Minibinder design against the biotin carboxyl carrier protein of bacterial acetyl-CoA carboxylase

The target is the biotin carboxyl carrier protein of bacterial acetyl-CoA carboxylase, the subunit that carries the enzyme's biotin cofactor. The sequence used here may be one domain of it.

Target sequence: MDIQKIEQILNLIEKTNFIEVEIEEAGLRIKARRANSLAAPRSEIKPESGVKAAAKDIISETDNCFITRSPLVGTFYRAPSPNAPPFVEVGDVVKKGQVLCIIEAMKLMNEVEAEVDGKIVSIFVENAQPVEYGEPLFLIQKS

The site is built around a proline-rich loop running from Ala79 to Glu89, with Ser81, Asn83, Ala84 and Phe87 among its residues. Beside it lie strand residues Tyr77, Asp92, Ile102, Met109, Glu111 and Ala128, and the loop residue Asn127. The surface is therefore largely nonpolar, with acidic groups at Glu89, Asp92 and Glu111.

The binder is a minibinder of 63 residues, with a loop at its N-terminal end followed by helices.

Starting design: SGGPGIFADNPYWIEFEALAAKLKPKLSSKEHRAYYNEMYPLMKKGDEAGIERLLAKARRMAQ

This is the structural model for those sequences.
């Protein structure tokens, strides 16, 4: 198997969501594994259930918070285009009506706007991840 | 890619993103984001005067 063929196969596999791939041909065995799986912790602070617990703890510590929730089932995007920066980051001050993210469903783009003036305390969902109806997206400390 | 391609074929958006890429090394992350947050609503409304004004500003800053 040529090195060029191996490179072509690896490039195709990189576009997939597989964590680990193994290819064997003519006694040559190639095993490739993504170093950063989706199961890799976003620091050990927050397994997926821990994300909700952290949001709960933040709410318990401040009475003046608002949780922005997804208005529909779809894919969460923090940016308007592939090359654009996110609409908002943690620590940003936002105004009521300011776009926070886009939820894409069935080729429709739904902009989620801030319902209150405030500061972004937390963003609970990673870019390009699926979300359910009513899923917490942002924690905003009201002004 | 990380975001949807809402305006990918729009000439105003294409020029804006080229200018934003040129400006990125000169801008903080907040400033870079602010340009996108200013442009995006103008594109959504179809405010051509606002779009042209922002592009003119970006062209001057990118020189």
């Amino acid at each position: 198997m040529d090195i060029q063929k191996i490179e072509q196969i690896l490039n195709l596999i990189e576009k997939t969501n597989f964590i680990e791939v193994e290819i064997e041909e003519a006694g040559l065995r190639i095993k490739a594994r993504r170093a950063n799986s989706l199961a890799a912790p976003r620091s050990e602070i927050k397994p997926e259930s821990g994300v909700k617990a952290a949001a709960k703890d933040i709410i318990s510590e401040t009475d003046n918070c608002f949780i922005t929730r997804s208005p529909l089932v779809g894919t969460f995007y923090r940016a308007p285009s592939p090359n654009a920066p996110p609409f908002v980051e943690v620590g940003d001050v936002v105004k009521k009506g300011q776009v926070l993210c886009i939820i894409e469903a069935m080729k429709l783009m739904n902009e989620v706007e801030a319902e209150v003036d405030g500061k972004i305390v937390s963003i609970f969902v990673e870019n390009a991840q699926p979300v359910e109806y009513g899923e917490p997206l942002f924690l905003i400390q009201k002004s | 890619s990380g975001g949807p391609g809402i305006f990918a074929d729009n000439p105003y958006w294409i020029e804006f993103e080229a200018l934003a890429a040129k400006l990125k090394p000169k801008l903080s992350s907040k400033e870079h984001r602010a340009y996108y947050n200013e442009m995006y609503p103008l594109m959504k409304k179809g405010d051509e005067a606002g779009i042209e004004r922002l592009l003119a500003k970006a062209r001057r800053m990118a020189q």

In the starting model, the binder's N-terminal loop lies near target Tyr77, Pro80, Ile102, Met109 and Asn127. Trp13 and Glu17 on helix 1 meet target Ser81. Helix 2 supplies His32, Arg33, Tyr36, Asn37, Tyr40 and Lys44, which cover the stretch from Ala84 to Glu89 and reach Asp92 and Glu111. No binder described here has been made or assayed; structures and binding effects alike are computed. The starting design is the first template, and each mutant is compared with the template of the moment.

1. Mutant Ser1Gly/Ala58Leu. In terms of binding the target, this double replacement presumably makes the binder on par with the template. Ser1, at the start of the loop, has only a slight contact with target Pro82; as Gly1, its backbone hydrogen-bonds to target Asn127. Position 58, on helix 3, has no steady target contact with either side chain. Arg33 loses its contact with target Phe87. These small changes may simply offset one another. The template stays as it was.

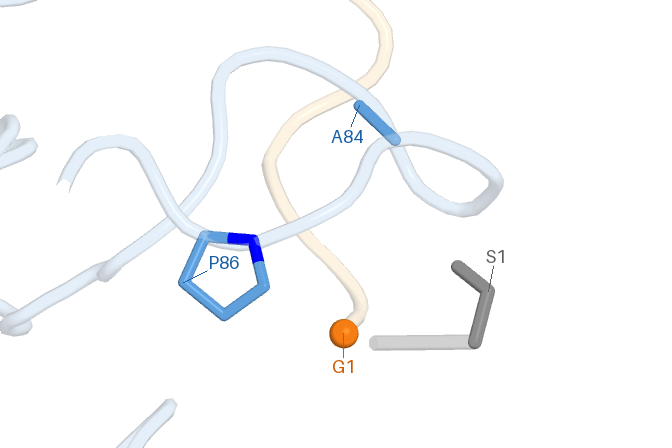
Close-up of Ser1Gly, with the old binder laid onto the new pose: old side chain gray, new one orange, target residues Ala84 and Pro86 blue. Only one of the repeated predictions is pictured each time, with dashes for its possible hydrogen bonds; only those that persist from model to model count as bonds in the text.

2. Mutant Gly2Pro/Gly5Asp. With these replacements in the N-terminal loop, the binder appears to bind the target more tightly, by prediction. Gly2 gives up the hydrogen bond from its backbone to target Asn127, and Pro2 makes only light contact with Tyr77. Asp5 settles against target Pro82, which Gly5 hardly meets. The contacts are a mixed exchange and do not explain the gain, nor can it be assigned to one replacement. Both are carried forward in the new template.

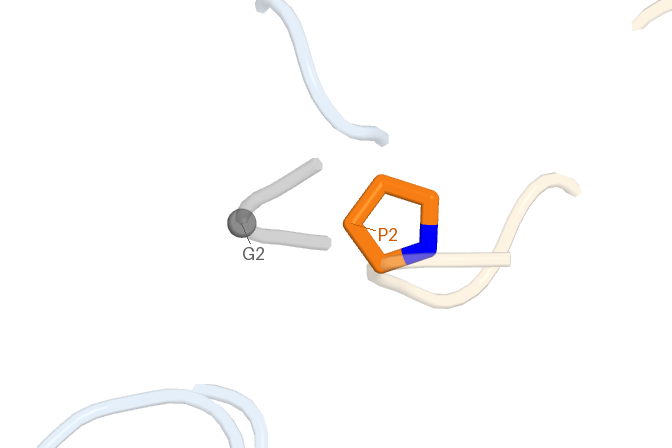
Close-up of Gly2Pro, with the old binder laid onto the new pose; no target residue is close enough to be drawn.

3. Mutant His32Ser/Tyr40Leu. Our calculations indicate that this pair disfavors complex formation with the target. Both positions are on helix 2. His32 rests on target Pro85, while Ser32 hardly reaches it. Tyr40 touches Pro80, Phe87 and Glu111 and hydrogen-bonds to Glu111; Leu40 keeps the two nonpolar neighbors but loses the glutamate. A likely reason is that leucine has no polar group to offer Glu111, though the serine may contribute too. The template is unchanged.

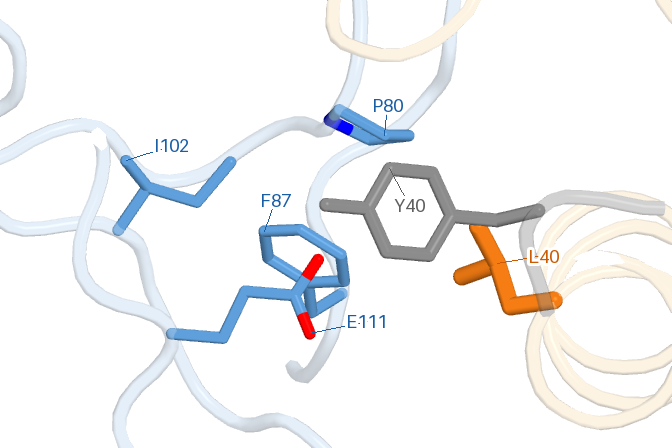
Close-up of Tyr40Leu, with target residues Pro80, Phe87, Ile102 and Glu111.

4. Mutant Lys44Tyr. In terms of binding the target, this replacement presumably makes the binder far inferior to the template. Lys44, on helix 2, lies against target Glu111 and forms a salt bridge with it. Tyr44 still touches Glu111, but without the opposite charge. Pro2 gains a backbone hydrogen bond to Asn127 and contact with Ala128, whereas Arg33 loses contact with Phe87 and Glu89. One possible reading is that the bulky ring fits poorly here. The template is kept.

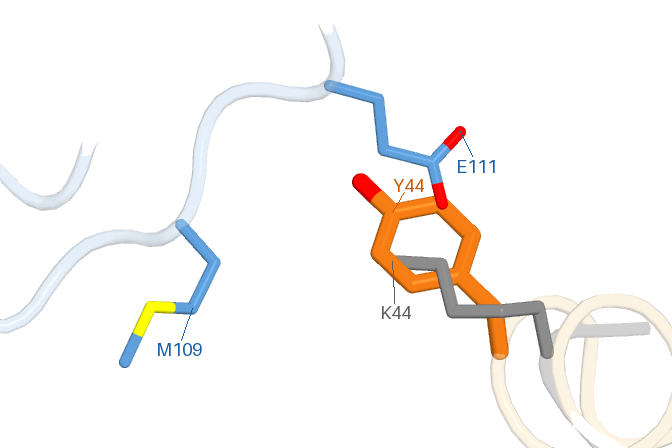
Close-up of Lys44Tyr, with target residues Met109 and Glu111.

5. Mutant Ile6Gln. With this replacement, the binder appears to bind the target more tightly, by prediction. Position 6 is in the N-terminal loop, and its side chain lies against target Met109 both before and after. Pro4, nearby, gains contact with Ile102, while Asp5 loses Pro82. Since the direct contact is unchanged, the gain may reflect a polar side chain being more at ease here than an oily one, but the contacts do not prove it. Gln6 joins the template.

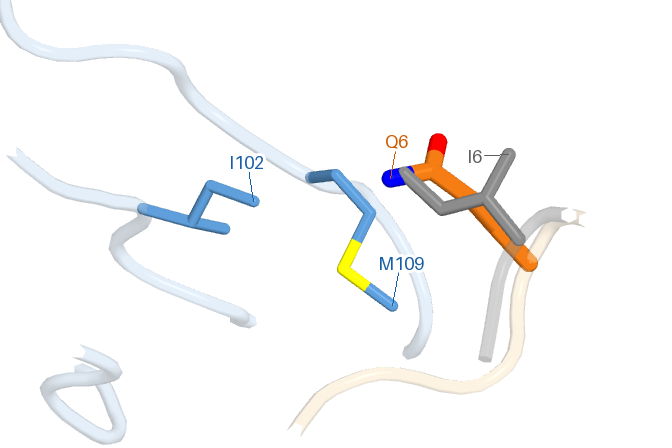
Close-up of Ile6Gln, with target residues Ile102 and Met109.

6. Mutant Arg33Asn. Our calculations indicate that this replacement disfavors complex formation with the target. Arg33, on helix 2, lies along target Pro85, Pro86 and Phe87 and forms a salt bridge with Asp92. Asn33 keeps Pro85 and hydrogen-bonds through its side chain to the backbone of Pro86, but the salt bridge is gone. Binder Asn37 also loses its hydrogen bond to the backbone of Phe87. The shorter, uncharged side chain probably cannot replace arginine's reach and charge. The template stays.

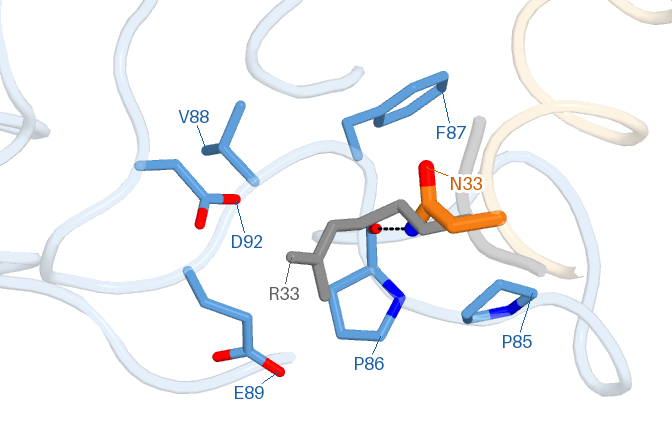
Close-up of Arg33Asn, with target residues Pro85, Pro86, Phe87, Val88, Glu89 and Asp92.

7. Mutant Gly3Ser/His32Ile. In terms of binding the target, this pair presumably makes the binder inferior to the template. Gly3, in the N-terminal loop, only grazes Tyr77 and Pro82; Ser3 sits against Ser81 and Pro82. On helix 2, Ile32 keeps the contact that His32 makes with target Pro85. Asp5 gains Pro82, and Pro4 loses Ile102. Most contacts are kept or improved, so they do not explain the loss, and the two replacements cannot be separated. The template is unchanged.

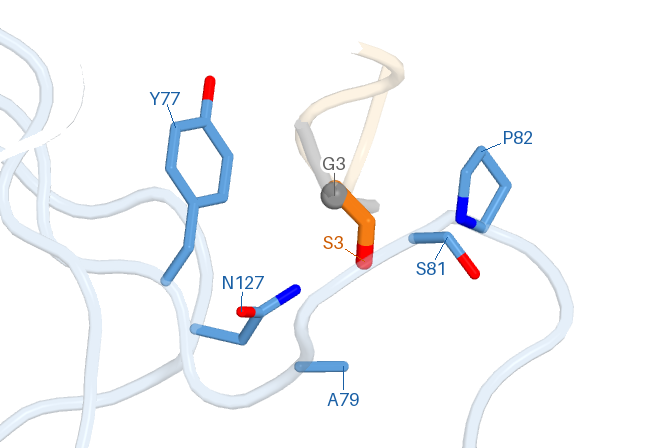
Close-up of Gly3Ser, with target residues Tyr77, Ala79, Ser81, Pro82 and Asn127.

8. Mutant Ser1Gly/Lys44Ile. With this pair, the binder appears to bind the target more tightly, by prediction. Position 1 makes only faint contacts in either form. On helix 2, Ile44 still lies against target Glu111 but gives up the lysine's salt bridge, and Pro2 gains contact with Ala128. A charged side chain must shed water to pair with a glutamate, and that cost may cancel much of the salt bridge's benefit. The two replacements are not separated here, and both enter the template.

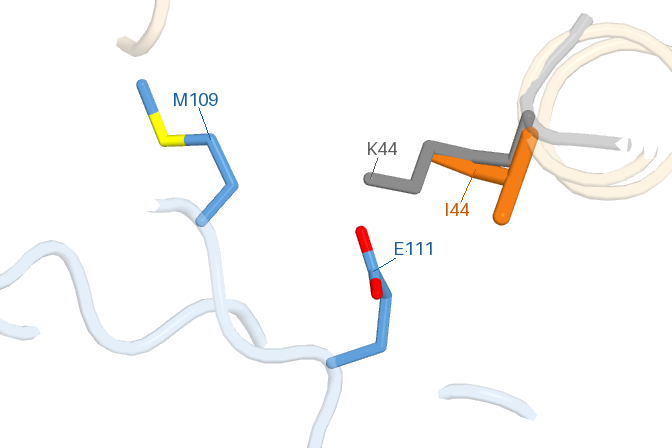
Close-up of Lys44Ile, with target residues Met109 and Glu111.

9. Mutant Gln6Pro/Ile44Arg. Our calculations indicate that this pair strongly disfavors complex formation with the target. Pro6 still touches Met109, and Arg44 restores a salt bridge with target Glu111 while remaining packed against it. Elsewhere, Pro2 loses Ala128, Pro4 loses Pro80 and Asn37 loses its packing against Phe87. The regained charge pair evidently does not compensate in the model, perhaps because those other contacts weaken. Which replacement does the harm is unresolved. The template remains.

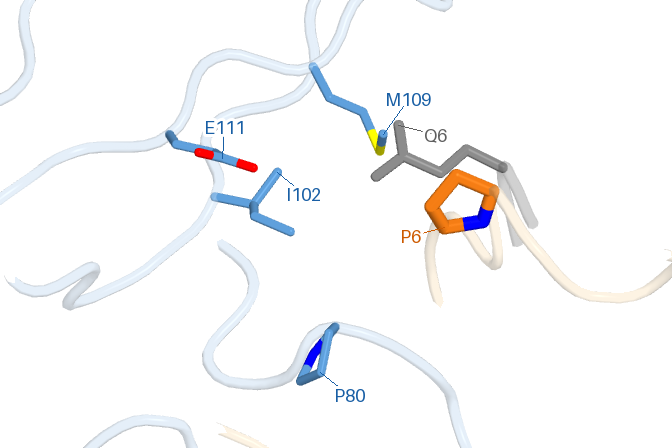
Close-up of Gln6Pro, with target residues Pro80, Ile102, Met109 and Glu111.

10. Mutant Tyr36Ser/Tyr40Ile. In terms of binding the target, this pair presumably makes the binder far inferior to the template. In the template, Tyr36 rests on Ala84 and Pro85, while Tyr40 covers Pro80, Phe87, Ile102 and Glu111 and hydrogen-bonds to Glu111. For the mutant, the modelling gives no reliable placement on the target, so new contacts cannot be read. Removing two aromatic rings from helix 2 probably strips away much of its nonpolar grip. The template is kept.

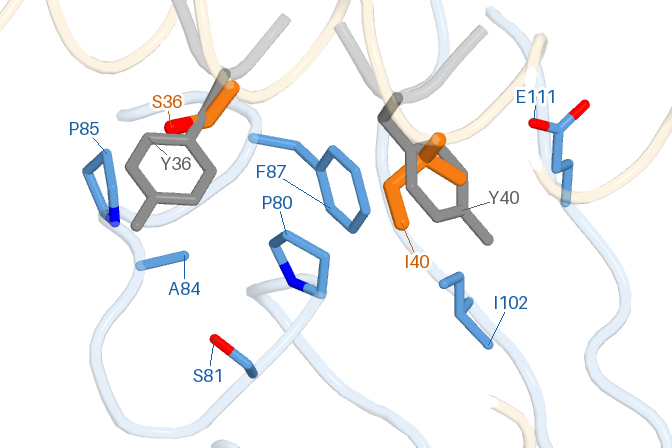
Close-up of Tyr40Ile and Tyr36Ser, with target residues Pro80, Ser81, Ala84, Pro85, Phe87, Ile102 and Glu111.

11. Mutant Gly1Ile/Glu17Leu. With this pair, the binder appears to bind the target much less tightly, by prediction. The backbone of Ile1 gains hydrogen bonding to target Asn83, where Gly1 has only a faint contact with Pro82. On helix 1, Glu17 hydrogen-bonds to target Ser81, and Leu17 hardly reaches that serine. Leucine cannot form such a hydrogen bond, which may account for part of the loss, but the change at position 1 is not excluded. The template stays.

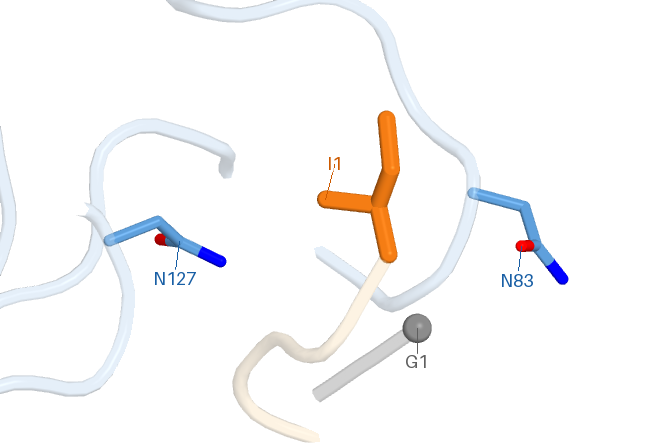
Close-up of Gly1Ile, with target residues Asn83 and Asn127.

12. Mutant Pro4Tyr/Arg33Val. Our calculations indicate that this pair strongly disfavors complex formation with the target. In the N-terminal loop, Tyr4 keeps Tyr77 and Ser81 and adds Pro82, but loses Pro80 and Met109. On helix 2, Val33 retains only Pro85, giving up Pro86, Phe87 and the salt bridge with Asp92. Pro2 also loses its contacts with Asn127 and Ala128. Valine's lack of charge and length is a plausible cause, with the tyrosine's share unknown. The template is unchanged.

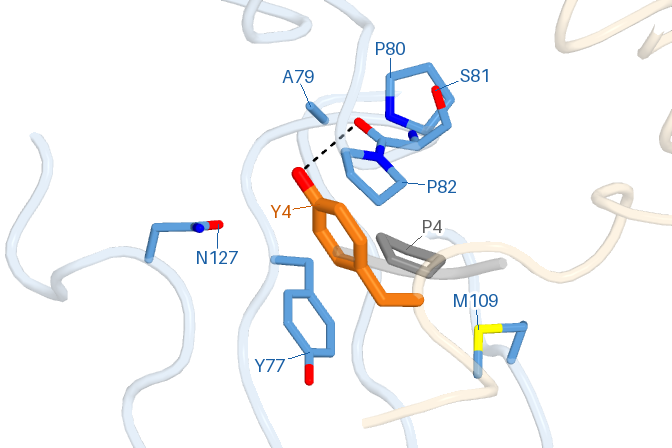
Close-up of Pro4Tyr, with target residues Tyr77, Ala79, Pro80, Ser81, Pro82, Met109 and Asn127.

13. Mutant Gly3Thr/Arg33Pro. In terms of binding the target, this pair presumably makes the binder far inferior to the template. Thr3 packs against Tyr77, Ala79 and Ser81 and hydrogen-bonds through its side chain to the backbone of Ala79. Pro33 keeps only Pro85. Binder Lys30 now forms a salt bridge with Asp92, in place of the one from Arg33, yet the prediction remains poor. The loss of arginine's long side chain across Pro86 and Phe87 may matter as well as its charge. The template remains.

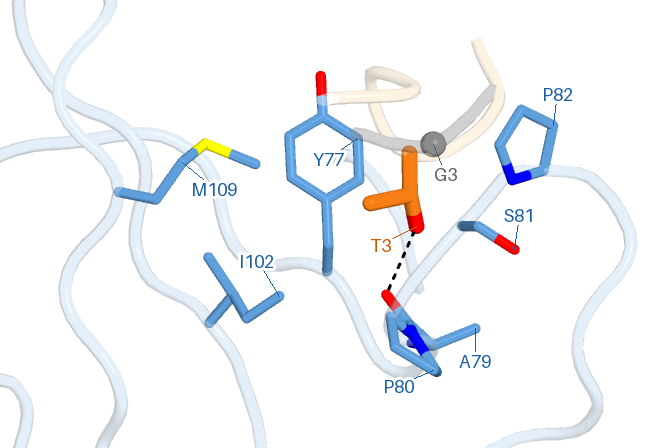
Close-up of Gly3Thr, with target residues Tyr77, Ala79, Pro80, Ser81, Pro82, Ile102 and Met109.

14. Mutant Gly1Asp/Tyr40Trp. With this pair, the binder appears to bind the target much less tightly, by prediction. Asp1 lies against target Pro82. On helix 2, Trp40 reproduces Tyr40's contacts with Pro80, Phe87, Ile102 and Glu111, including the hydrogen bond to Glu111. The listed contacts therefore do not explain the large loss. Tryptophan's extra bulk may be hard to accommodate, but the new negative charge at position 1 is an equally open possibility. The template is kept.

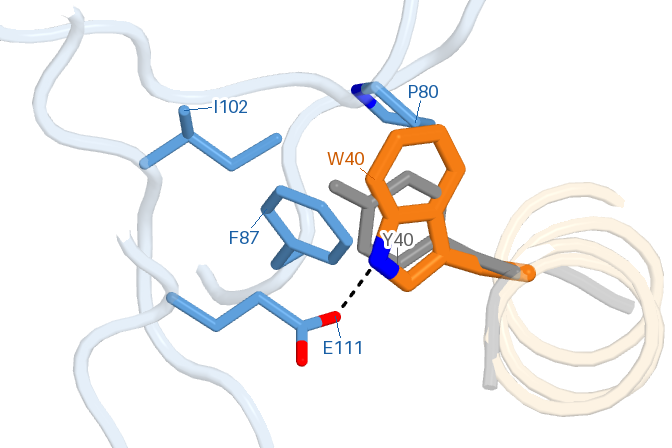
Close-up of Tyr40Trp, with target residues Pro80, Phe87, Ile102 and Glu111.

15. Mutant Tyr40Phe/Ile44Tyr. Our calculations indicate that this pair strongly disfavors complex formation with the target. Phe40 touches the same target residues as Tyr40 but has no hydroxyl, so the hydrogen bond to Glu111 disappears. Tyr44 still lies against Glu111 and hydrogen-bonds through its side chain to the backbone of Met109. That new bond does not rescue the mutant. The missing hydroxyl at position 40 may contribute, as may the larger side chain at 44. The template stays.

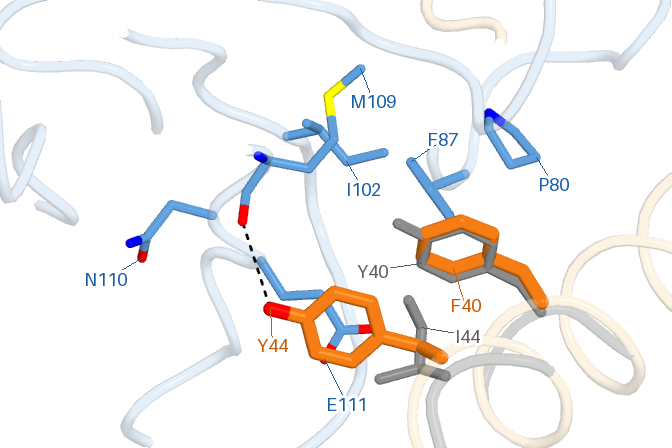
Close-up of Tyr40Phe and Ile44Tyr, with target residues Pro80, Phe87, Ile102, Met109, Asn110 and Glu111.

16. Mutant Trp13Tyr/Tyr36Trp. In terms of binding the target, this pair presumably makes the binder far inferior to the template. On helix 1, Trp13 covers Pro80 and Ser81; Tyr13 gains a hydrogen bond to Ser81 but loses Pro80. On helix 2, Trp36 keeps Tyr36's contacts with Ala84 and Pro85. Glu17 turns from Ser81 to Asn83. The smaller ring at position 13 may cover the proline less well, although the contacts hardly account for so large a loss. The template is unchanged.

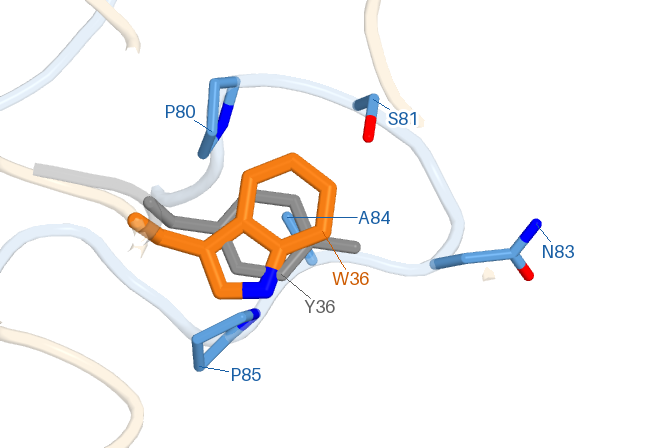
Close-up of Tyr36Trp, with target residues Pro80, Ser81, Asn83, Ala84 and Pro85.

17. Mutant Arg33Met/Asn37Leu. With this pair, the binder appears to bind the target much less tightly, by prediction. In the template, Arg33 spans Pro85, Pro86 and Phe87 and pairs with Asp92, while Asn37 packs on Phe87 and hydrogen-bonds to its backbone. The mutant has no dependable modelled placement, so its contacts cannot be compared. Methionine and leucine offer neither the charge nor the polar group of the originals, a likely though unseparated cause. The template remains.

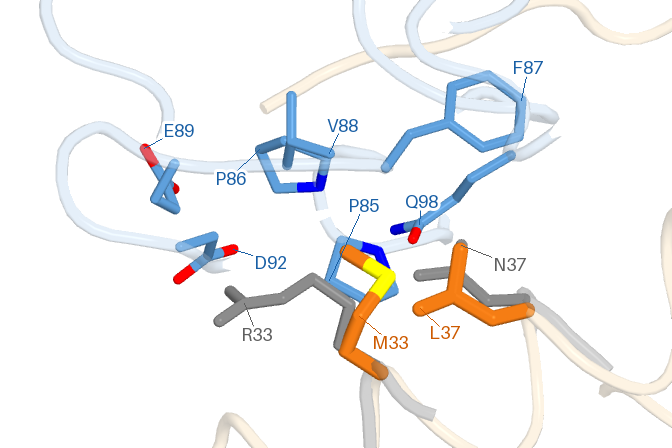
Close-up of Arg33Met and Asn37Leu, with the variant laid onto the earlier design's pose and target residues Pro85, Pro86, Phe87, Val88, Glu89, Asp92 and Gln98.

18. Mutant Asn37Asp. Our calculations indicate that this replacement disfavors complex formation with the target. Asn37, on helix 2, packs on Phe87 and hydrogen-bonds to its backbone; Asp37 has no steady contact with the target at all. Arg33 also loses Pro86 and Phe87, and Trp13 loses Pro80. Aspartate is nearly the same size as asparagine, so its negative charge is the likely reason that the interaction is lost. The template is kept.

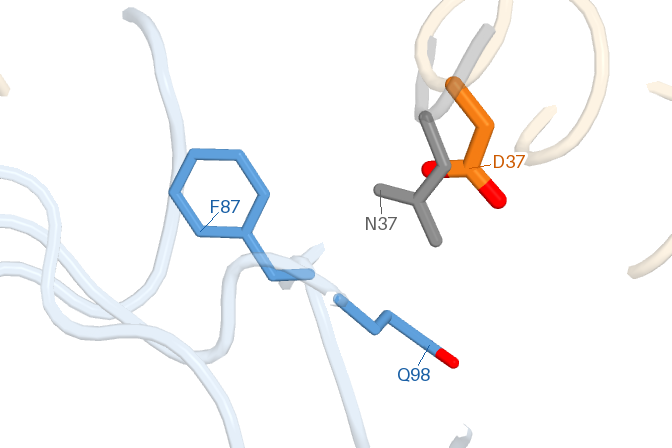
Close-up of Asn37Asp, with target residues Phe87 and Gln98.

19. Mutant Gln6Met/Glu17Ser. In terms of binding the target, this pair presumably makes the binder inferior to the template. The modelled binder shifts on the target. Met6 exchanges Met109 for Pro80 and Ile102 and forms a backbone-to-backbone hydrogen bond with Pro80. Ser17 hydrogen-bonds to Asn83 instead of Ser81. Meanwhile, Arg33 and Asn37 lose their packing on Phe87, and Tyr40 loses Ile102. Weaker helix 2 contacts may outweigh the gains in the loop. The template is unchanged.

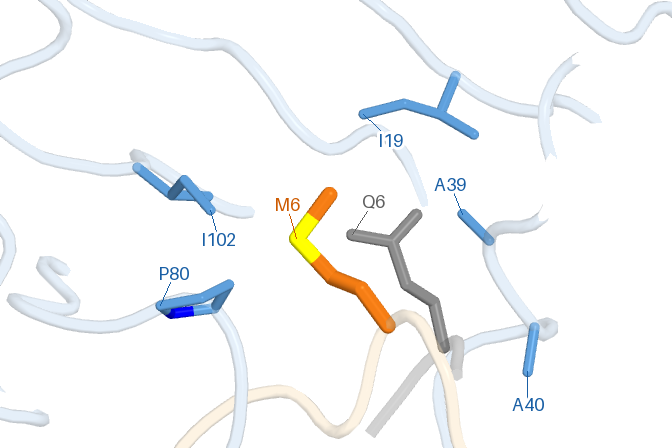
Close-up of Gln6Met, with the old binder laid onto the new pose and target residues Ile19, Ala39, Ala40, Pro80 and Ile102.

The best design overall is thus the template from mutant 8, which combines Ser1Gly, Gly2Pro, Gly5Asp, Ile6Gln and Lys44Ile. It is predicted to bind far better than the starting design, and its modelled interface is confident.

Final design: GPGPDQFADNPYWIEFEALAAKLKPKLSSKEHRAYYNEMYPLMIKGDEAGIERLLAKARRMAQ

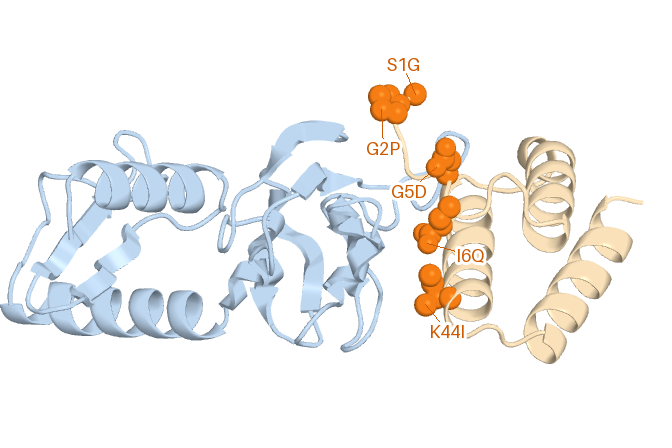
The whole final complex, with the target pale blue, the binder pale orange and the side chains that differ from the start shown as orange spheres.

What this target wants from a binder, as far as the predictions go, is a helix that combines aromatic, polar and positively charged side chains along the proline-rich loop. At position 33 they favor arginine, long enough to cover Pro85, Pro86 and Phe87 and charged to pair with Asp92. Asparagine alone is worse there, and valine, proline and methionine all appear in much weaker pairs. At position 37 they favor asparagine, which bonds to the backbone of Phe87; aspartate alone loses that contact.

Tyrosine is favored at 40, where it joins nonpolar contact with a hydrogen bond to Glu111, and at 36, against Ala84 and Pro85. Every replacement at these positions comes with a second one, so the evidence is less direct. The same caution applies to Trp13 over Pro80 and Ser81, Glu17 bonded to Ser81, and His32 on Pro85.

Position 44 shows that a salt bridge is not automatically worth having: isoleucine beside Glu111 belongs to the best design, though it arrives with Ser1Gly, while tyrosine does badly both alone and in a pair. In the N-terminal loop, glutamine at 6 is favored over isoleucine by a direct comparison. Pro2 and Asp5 help as a pair, with their separate shares unknown, and the mutants that alter Gly1, Gly3 or Pro4 in the final template all do worse alongside a second change.

The predictions advise against removing the charge at 33, adding one at 37, or trading away the helix 2 tyrosines. They also warn against judging a replacement by new contacts alone, since several mutants gain hydrogen bonds or salt bridges and are still predicted to bind less well.